# Fitting a nanobody to a charged and aromatic surface

How does a binder grip a surface where aromatic rings lie among acids and bases? Rings offer nonpolar contact, but covering them can strip water from neighbouring charges, which then need other partners. This site, formed by helices and loop residues of a DUF3969 family protein from Deinococcus pimensis, poses that problem to a 121-residue nanobody.

Target sequence: MTENVRMTLDMDVKSNETVLLTLLLGLLDVVERGVVHVDDAERMLLHPFRNARLAALGVRPEVLELLEASFFLGDTWRLGDASFRSTLKQLREGALMCLTAESPAPLRVRLSVEGT

Starting nanobody: EVQLVESGGGTVQPGGSLRLSCEVSGTTSSDYKAGWDRQAPGKQRELVATITPEGSTLYADSVKGRFAISRDKDKNTVYLEMNNLKPEDTAVYYCDVRYEVDDDDDYEKSWGQGTQVTVSS

In silico complex, binder last:
């Protein structure tokens, strides 16, 4: 019987974007390296299905647009390596620009790990 | 259970037009990514077009400017308008959808049975 481990990030609204963009960048890297399949990355994060909820939390439109654009990554993989790598580059650059567009502020993030 | 029914295929002369339809049933929402693939005899299945829940589109280079994907959310139907058809467009065309399921972070894919498009004089 496999047990799940719950990991929870408690963060303020402003930290949500930074954490989200950091997770997105990490996921893009492992997809590029072939460690995580693009289909799995899409199931995890690279889709816009949370965008309405994220908008209600105050996530900027440019971040939401990035999640929408990320949903094309699997399609560009099917179109060919050049399309895939171009889209990866654009997504990575977009995420980094979103991160650097804000003035630096302390992150308010706490990670909790529970065994259940 | 999500079901897809394709229609609108047929035989047309070069330069002609066709409109493919894909009726989607069994979803609780019209928030899905939809797409069209095609497979010609002896060739690999290839992506033709895709449309996101937000309405953004992507096309294969071979069909850009000639094909247009769209959807009617009220009829829960996805369309592929194909213009200036060429013999190399001859293939079975399949629609697919990717949609969110119960757990917030999971989704599934469903495919249609395909519809034949033949471009010949």
């Amino acid at each position: 019987m496999t047990e799940n481990v719950r990991m929870t990030l408690d963060m303020d609204v402003k930290s949500n974007e930074t954490v989200l963009l950091t997770l997105l960048l990490g996921l893009l890297d492992v997809v590029e390296r072939g460690v995580v399949h693009v289909d799995d990355a899409e199931r995890m994060l690279l889709h816009p299905f949370r965008n309405a909820r994220l908008a209600a939390l105050g996530v900027r439109p440019e971040v939401l647009e990035l999640l929408e654009a990320s949903f094309f990554l699997g399609d560009t993989w099917r179109l060919g390596d050049a399309s895939f790598r171009s889209t990866l580059k654009q997504l990575r650059e977009g995420a980094l620009m979103c991160l650097t567009a804000e003035s630096p502020a302390p992150l308010r993030v706490r990670l909790s790990v529970e065994g259940t | 259970e999500v079901q897809l029914v394709e229609s609108g295929g047929g035989t047309v002369q070069p330069g002609g037009s066709l409109r493919l339809s894909c009726e989607v049933s069994g979803t609780t929402s019209s928030d899905y990514k939809a797409g069209w693939d095609r497979q010609a005899p002896g060739k690999q299945r290839e992506l033709v077009a895709t449309i996101t829940p937000e309405g953004s589109t992507l096309y294969a280079d071979s069909v850009k400017g000639r094909f247009a994907i769209s959807r009617d959310k009220d009829k829960n139907t996805v369309y592929l308008e194909m213009n200036n058809l060429k013999p190399e467009d001859t293939a079975v065309y399949y629609c697919d959808v990717r949609y969110e399921v119960d757990d917030d972070d999971d989704y599934e894919k469903s495919w249609g049975q395909g519809t034949q498009v033949t471009v010949s004089s």

All structures and binding effects here are computed predictions rather than laboratory measurements. Each mutant is made from, and compared with, the best design so far, called the template. Mutations are always in the binder, and numbering runs sequentially along each chain instead of following an antibody scheme.

## Mutant 1: D106S

Problem: Is D106S, in CDR3, predicted to improve binding?

Solution: No, predicted binding is neither better nor worse. D106 forms a salt bridge with target R43, while serine makes no lasting contact. The bridge apparently adds little, perhaps because water competes for both charges. The template stays.

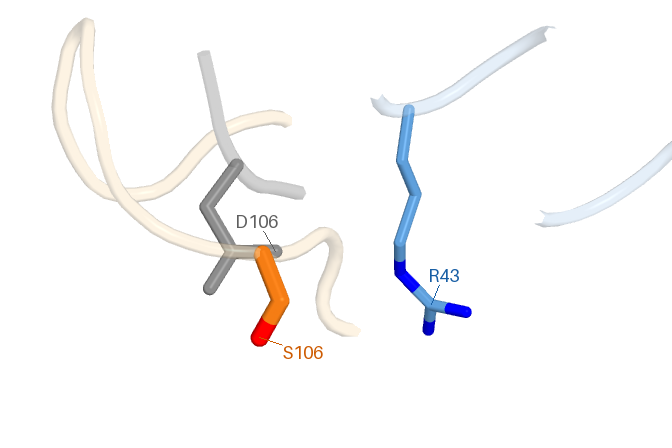
D106S beside target R43, with the old side chain gray, the new one orange and target residues blue. Dashes in these pictures mark polar contacts in a single prediction; the text follows the consensus of the predictions, so the two can differ.

## Mutant 2: D31E

Problem: Does D31E, in CDR1, give better predicted affinity than the template has?

Solution: No, about equal predicted affinity. Both acids only graze target F49, so the extra methylene finds no new partner. D31 stays.

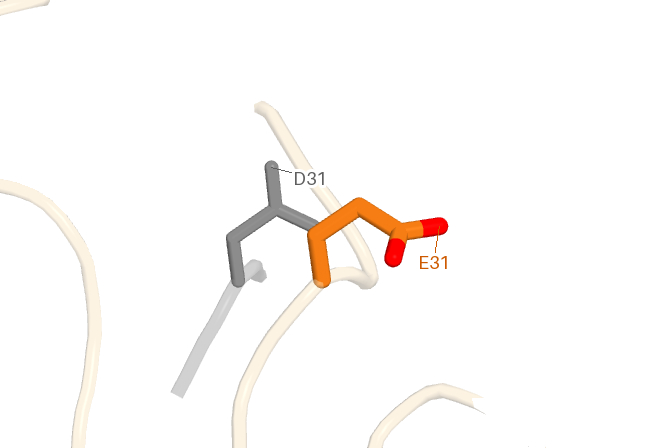
D31E, with no target residue near enough to draw.

## Mutant 3: T50S, S56I, L58F, E100N

Problem: Do T50S, S56I and L58F in CDR2, with E100N in CDR3, help or harm predicted binding?

Solution: They harm it greatly in the model and are dropped. In the template, all three CDR2 residues lie against target F72, S56 hydrogen-bonds to target E68, and E100 pairs with target R53. The mutant cannot be placed reliably, so its contacts are unknown and no single mutation can be blamed.

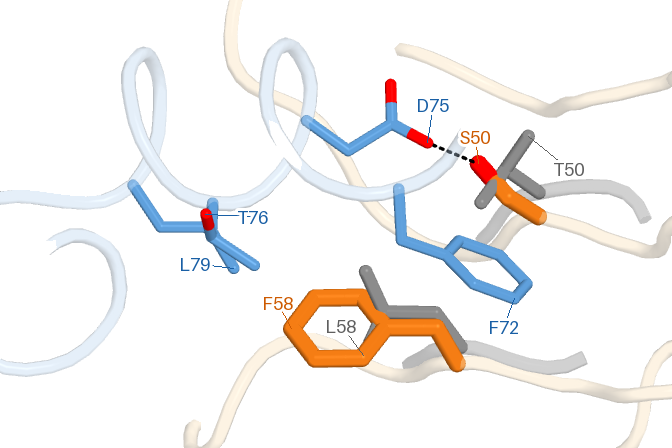
L58F and T50S with target F72, D75, T76 and L79.

## Mutant 4: Y107F

Problem: With Y107F in CDR3, would the binder be expected to hold on more firmly?

Solution: Yes, it is predicted to hold more firmly. Tyrosine hydrogen-bonds to target E42 and rests against E42, R43, F49 and F71. Phenylalanine gives up that bond and the F71 contact but gains target H47, keeping the rest, including a backbone hydrogen bond to R43. Possibly the hydroxyl costs more to bury than its bond repays. Y107F enters the template.

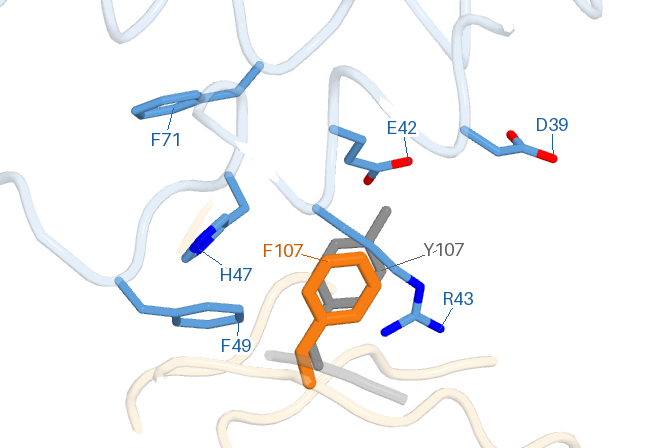
Y107F with target D39, E42, R43, H47, F49 and F71.

## Mutant 5: F107W

Problem: Would F107W be preferred over the template for engaging the target?

Solution: No, neither is predicted to bind better. The indole still meets target R43, H47 and F49, but loses the E42 contact and the backbone bond to R43. A larger ring seems to fit without adding anything, and F107 stays.

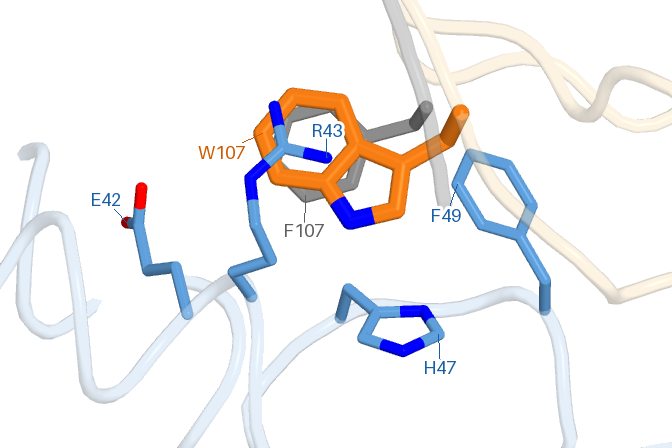
F107W with target E42, R43, H47 and F49.

## Mutant 6: D106Y

Problem: Does D106Y improve modelled binding?

Solution: No, modelled binding is essentially unchanged. Tyrosine could in principle stack on an arginine, but it only brushes target R43, and the salt bridge is gone. As with serine, that loss is tolerated. D106 stays.

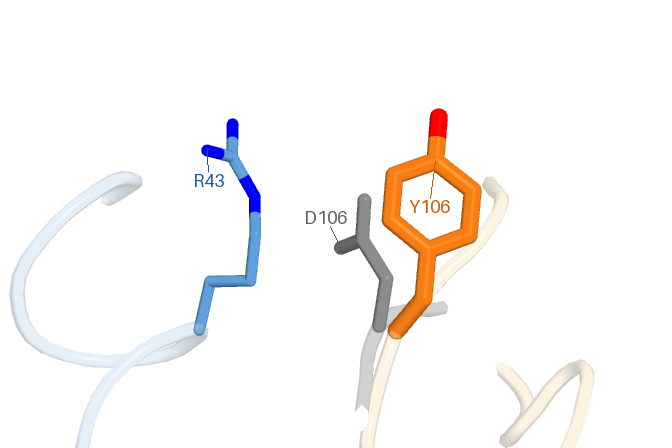
D106Y beside target R43.

## Mutant 7: T50Y, T57V, L58I, E100D

Problem: Do T50Y, T57V and L58I in CDR2, with E100D in CDR3, raise predicted affinity?

Solution: No, predicted affinity is poorer. T50 sits against target F72 and D75, whereas tyrosine only skims them and R78. Residue 57 stays marginal, and I58 keeps leucine's contacts with target F72, D75 and L79. The shorter D100 retains target F49 but loses the R53 salt bridge, while binder E54 gains a backbone bond to target E68. These effects cannot be separated, and the set is dropped.

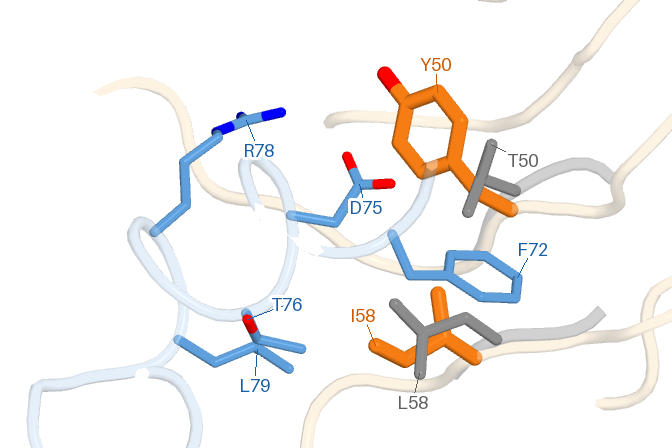
L58I and T50Y with target F72, D75, T76, R78 and L79.

## Mutant 8: L58H

Problem: Does L58H help or harm predicted binding?

Solution: It harms predicted binding severely. Leucine covers target F72, D75 and L79, and with histidine no dependable binding arrangement emerges. A flat, polar ring is probably a poor substitute for a branched hydrocarbon on this largely nonpolar patch. L58 stays.

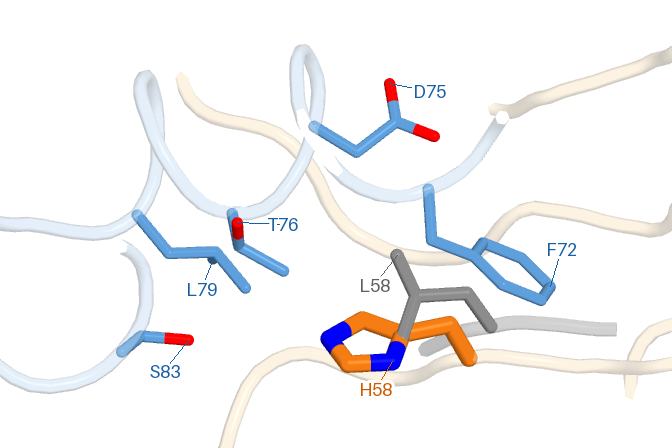
L58H with target F72, D75, T76, L79 and S83.

## Mutant 9: F107M

Problem: Would F107M be expected to tighten the binder's hold?

Solution: No, the predicted hold is about as firm as before. Methionine touches the same target residues, E42, R43, H47 and F49, and adds F71, but lacks the backbone bond to R43. The position appears to need hydrophobic bulk more than a ring. F107 stays.

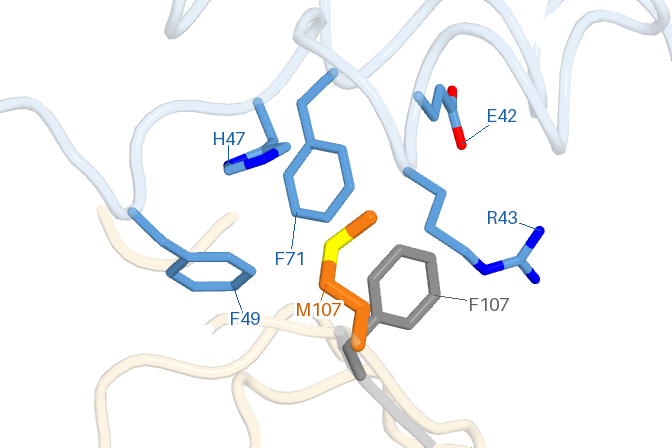
F107M with target E42, R43, H47, F49 and F71.

## Mutant 10: E100P

Problem: Would E100P be preferred over the template?

Solution: Yes, it is predicted to bind better. Proline keeps the contact with target F49 and gives up the salt bridge to R53. Further along CDR3, D103 and D105 gain backbone hydrogen bonds to target R53 and R50, respectively. Proline restricts the backbone, so it may settle the loop into a shape that suits both arginines. E100P is carried forward.

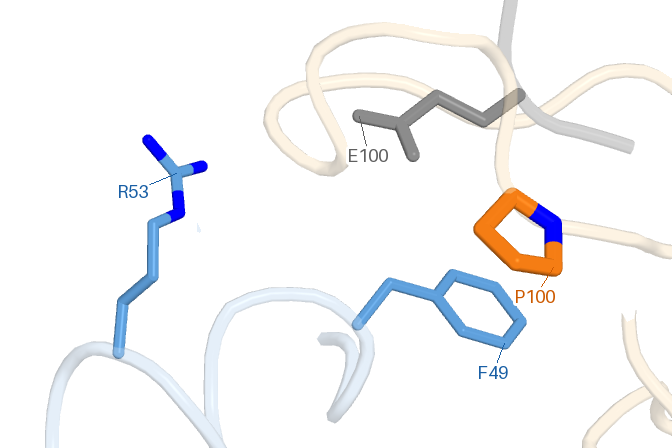
E100P with target F49 and R53.

## Mutant 11: K33T

Problem: Is K33T, in CDR1, a predicted improvement?

Solution: No, predicted binding is no better and no worse. Threonine still touches target F71, but loses lysine's hydrogen bond to the F71 backbone and its salt bridge to target D75. Neighbours may compensate: binder T50 now bonds to D75, and binder R98 to the F71 backbone, although R98 loses its bridge to target E42. K33 stays.

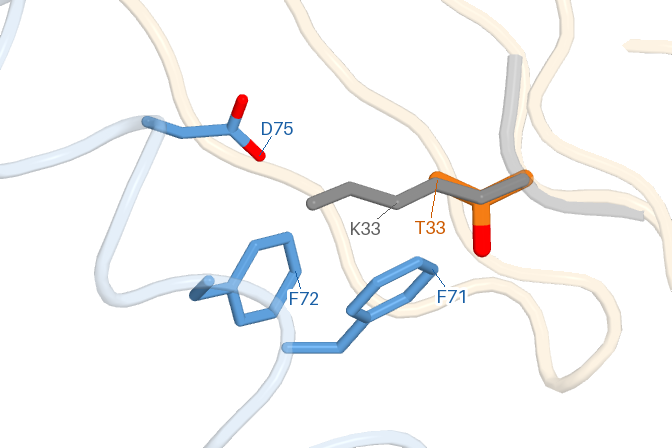
K33T with target F71, F72 and D75.

## Mutant 12: T50Y

Problem: Does T50Y alone give better computed affinity?

Solution: No, computed affinity is about equal. Tyrosine again trades threonine's packing on target F72 and D75 for glancing contact with them and R78, while binder K109 no longer lies near the like charge of R78. This suggests T50Y alone does not explain mutant 7, although the template has since changed. T50 stays.

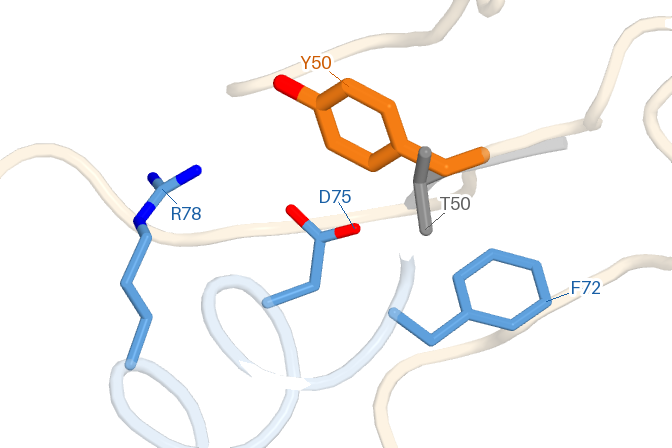
T50Y with target F72, D75 and R78.

## Mutant 13: E54G

Problem: Does E54G, in CDR2, help or harm modelled binding?

Solution: It helps, according to the model. E54 presses against target E68, acid against acid. Glycine removes that pairing and hydrogen-bonds to E68 through its backbone. Binder T52 gains packing on E68 and binder P53 on target F49, though binder R98 loses a salt bridge to target D75. Relief of repulsion and a closer fit are the likely causes. E54G joins the template.

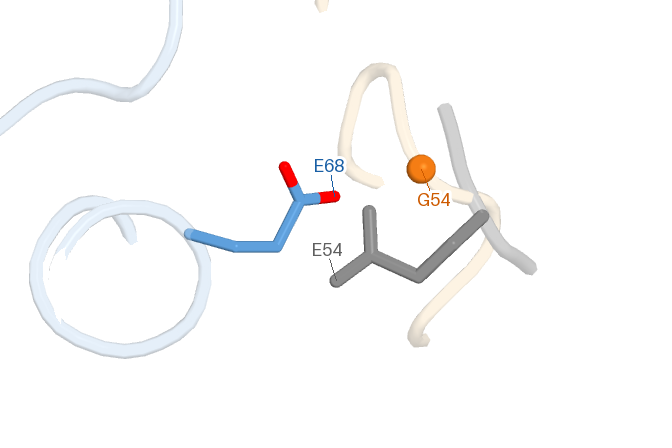
E54G beside target E68.

## Mutant 14: D31N, T50Q, R98M, D104G

Problem: With D31N in CDR1, T50Q in CDR2, and R98M and D104G in CDR3, would the binder hold on more firmly?

Solution: Yes, a firmer hold is predicted. Residue 31 still only grazes target F49. Q50 keeps target D75 but leaves F72, and M98 keeps target F71 without arginine's salt bridge to E42. G104 trades packing on F49 for faint contact with target H47, F49, R50 and R53, while framework L47 gains target R78. Shedding three charges may make the interface cheaper to bury, but no mutation is isolated. All four are carried forward.

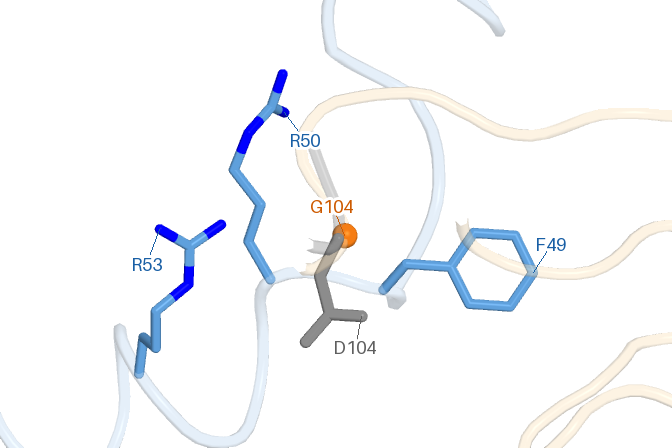
D104G with target F49, R50 and R53.

## Mutant 15: K33E, G54A, G104E, D105A

Problem: Would K33E, G54A, G104E and D105A, spread over all three CDRs, be preferred over the template?

Solution: No, the template is predicted to bind better and stays. E33 puts an acid beside target D75, where lysine forms a salt bridge, and A54 loses the backbone bond to target E68. E104 gains a bridge to target R53, but A105 forfeits bridges to both R50 and R53. Binder S56 picks up E68, while binder M98 and F107 lose target F71. Repulsion and lost charge pairs are plausible causes, with their shares unknown.

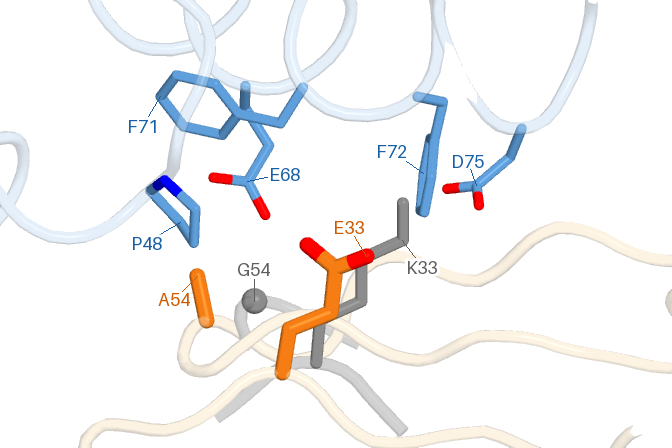
K33E and G54A with target P48, E68, F71, F72 and D75.

## Mutant 16: T52L, P53E, T57Y, G104A

Problem: Do T52L, P53E and T57Y in CDR2, with G104A in CDR3, improve predicted binding?

Solution: No, predicted binding declines. L52 still packs against target E68 and F72 but cannot make threonine's hydrogen bond to E68. E53 loses proline's contacts with target P48 and F49, and Y57 remains peripheral. Binder A104 and N31 gain packing on F49, and binder K33 on F72. The losses at 52 and 53 may outweigh these gains, though neither is tested alone. The set is dropped.

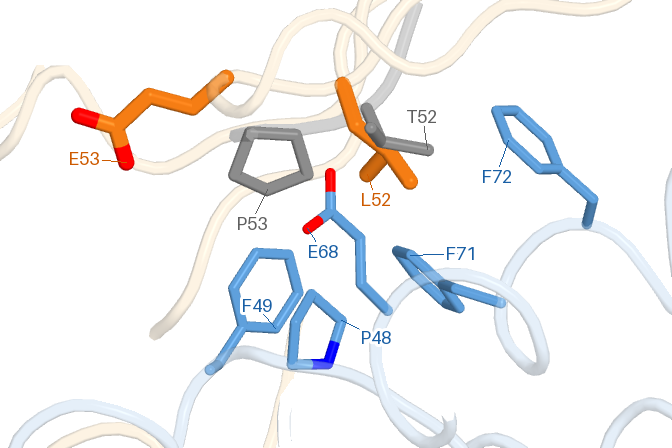
T52L and P53E with target P48, F49, E68, F71 and F72.

## Mutant 17: Y32G

Problem: Does Y32G, in CDR1, raise predicted affinity?

Solution: No, predicted affinity is about the same. Tyrosine and glycine both have only fleeting contact with target F49, so the ring seems to contribute little to the interface. Y32 stays.

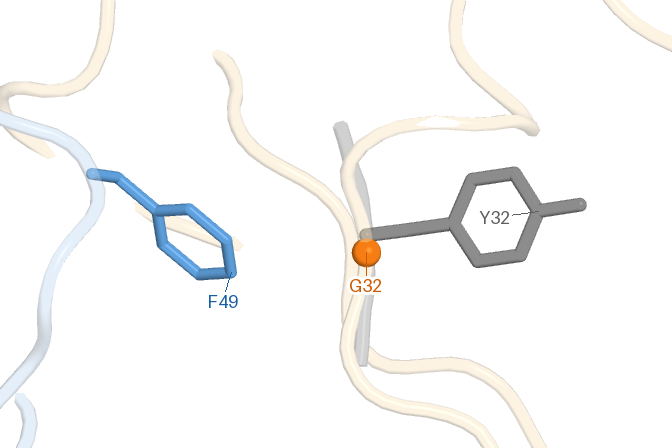
Y32G near target F49.

## Mutant 18: L58Y

Problem: Does L58Y help or harm computed binding?

Solution: It harms computed binding. Leucine here contacts target F72, D75, T76 and L79, and tyrosine keeps all but D75. Together with histidine, and less conclusively the phenylalanine of mutant 3, this suggests that rings fit the patch poorly. L58 stays.

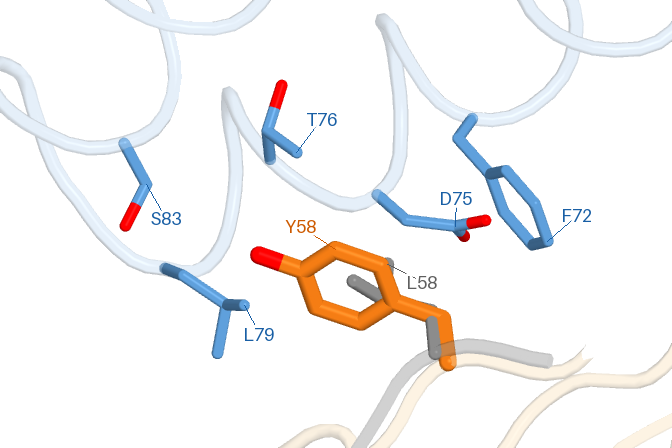
L58Y with target F72, D75, T76, L79 and S83.

## What this target wants

The best design is mutant 14, carrying D31N, T50Q, E54G, R98M, E100P, D104G and Y107F. It is predicted to bind far better than the starting nanobody, with a confidently modelled interface.

Final sequence: EVQLVESGGGTVQPGGSLRLSCEVSGTTSSNYKAGWDRQAPGKQRELVAQITPGGSTLYADSVKGRFAISRDKDKNTVYLEMNNLKPEDTAVYYCDVMYPVDDGDDFEKSWGQGTQVTVSS

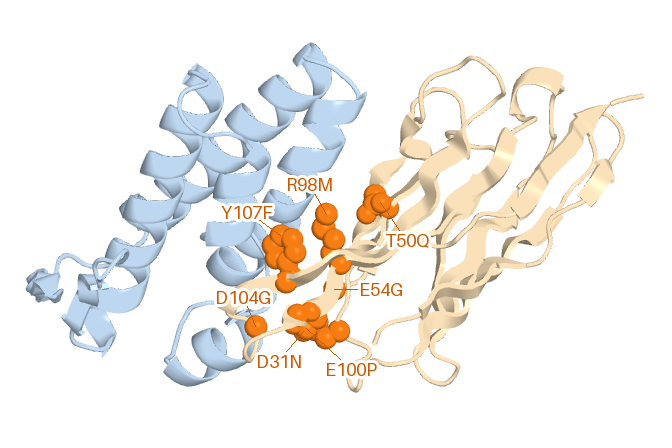
The final complex, with the target pale blue, the binder pale orange and side chains that differ from the start as orange spheres.

The predictions favor nonpolar cover for the target's rings. Binder position 58 is best left as leucine, against target F72 and L79. Position 107, against target H47 and F49, favors a bulky hydrophobic residue, with phenylalanine, tryptophan and methionine about equal. Proline is favored at 100, beside target F49. Binder P53 and M98 add further cover, although neither is tested alone.

Around target E68, the predictions favor glycine at binder position 54, with T52 supplying another hydrogen bond. The best design also pairs binder D103 and D105 with target R53, D105 with R50, K33 with D75, and framework D37 with R78. Not every salt bridge matters equally: those of binder K33 and D106 can each be lost with little predicted effect.

The predictions argue against rings at binder position 58, a tyrosine hydroxyl at 107, and acids facing target E68 or, less certainly, D75.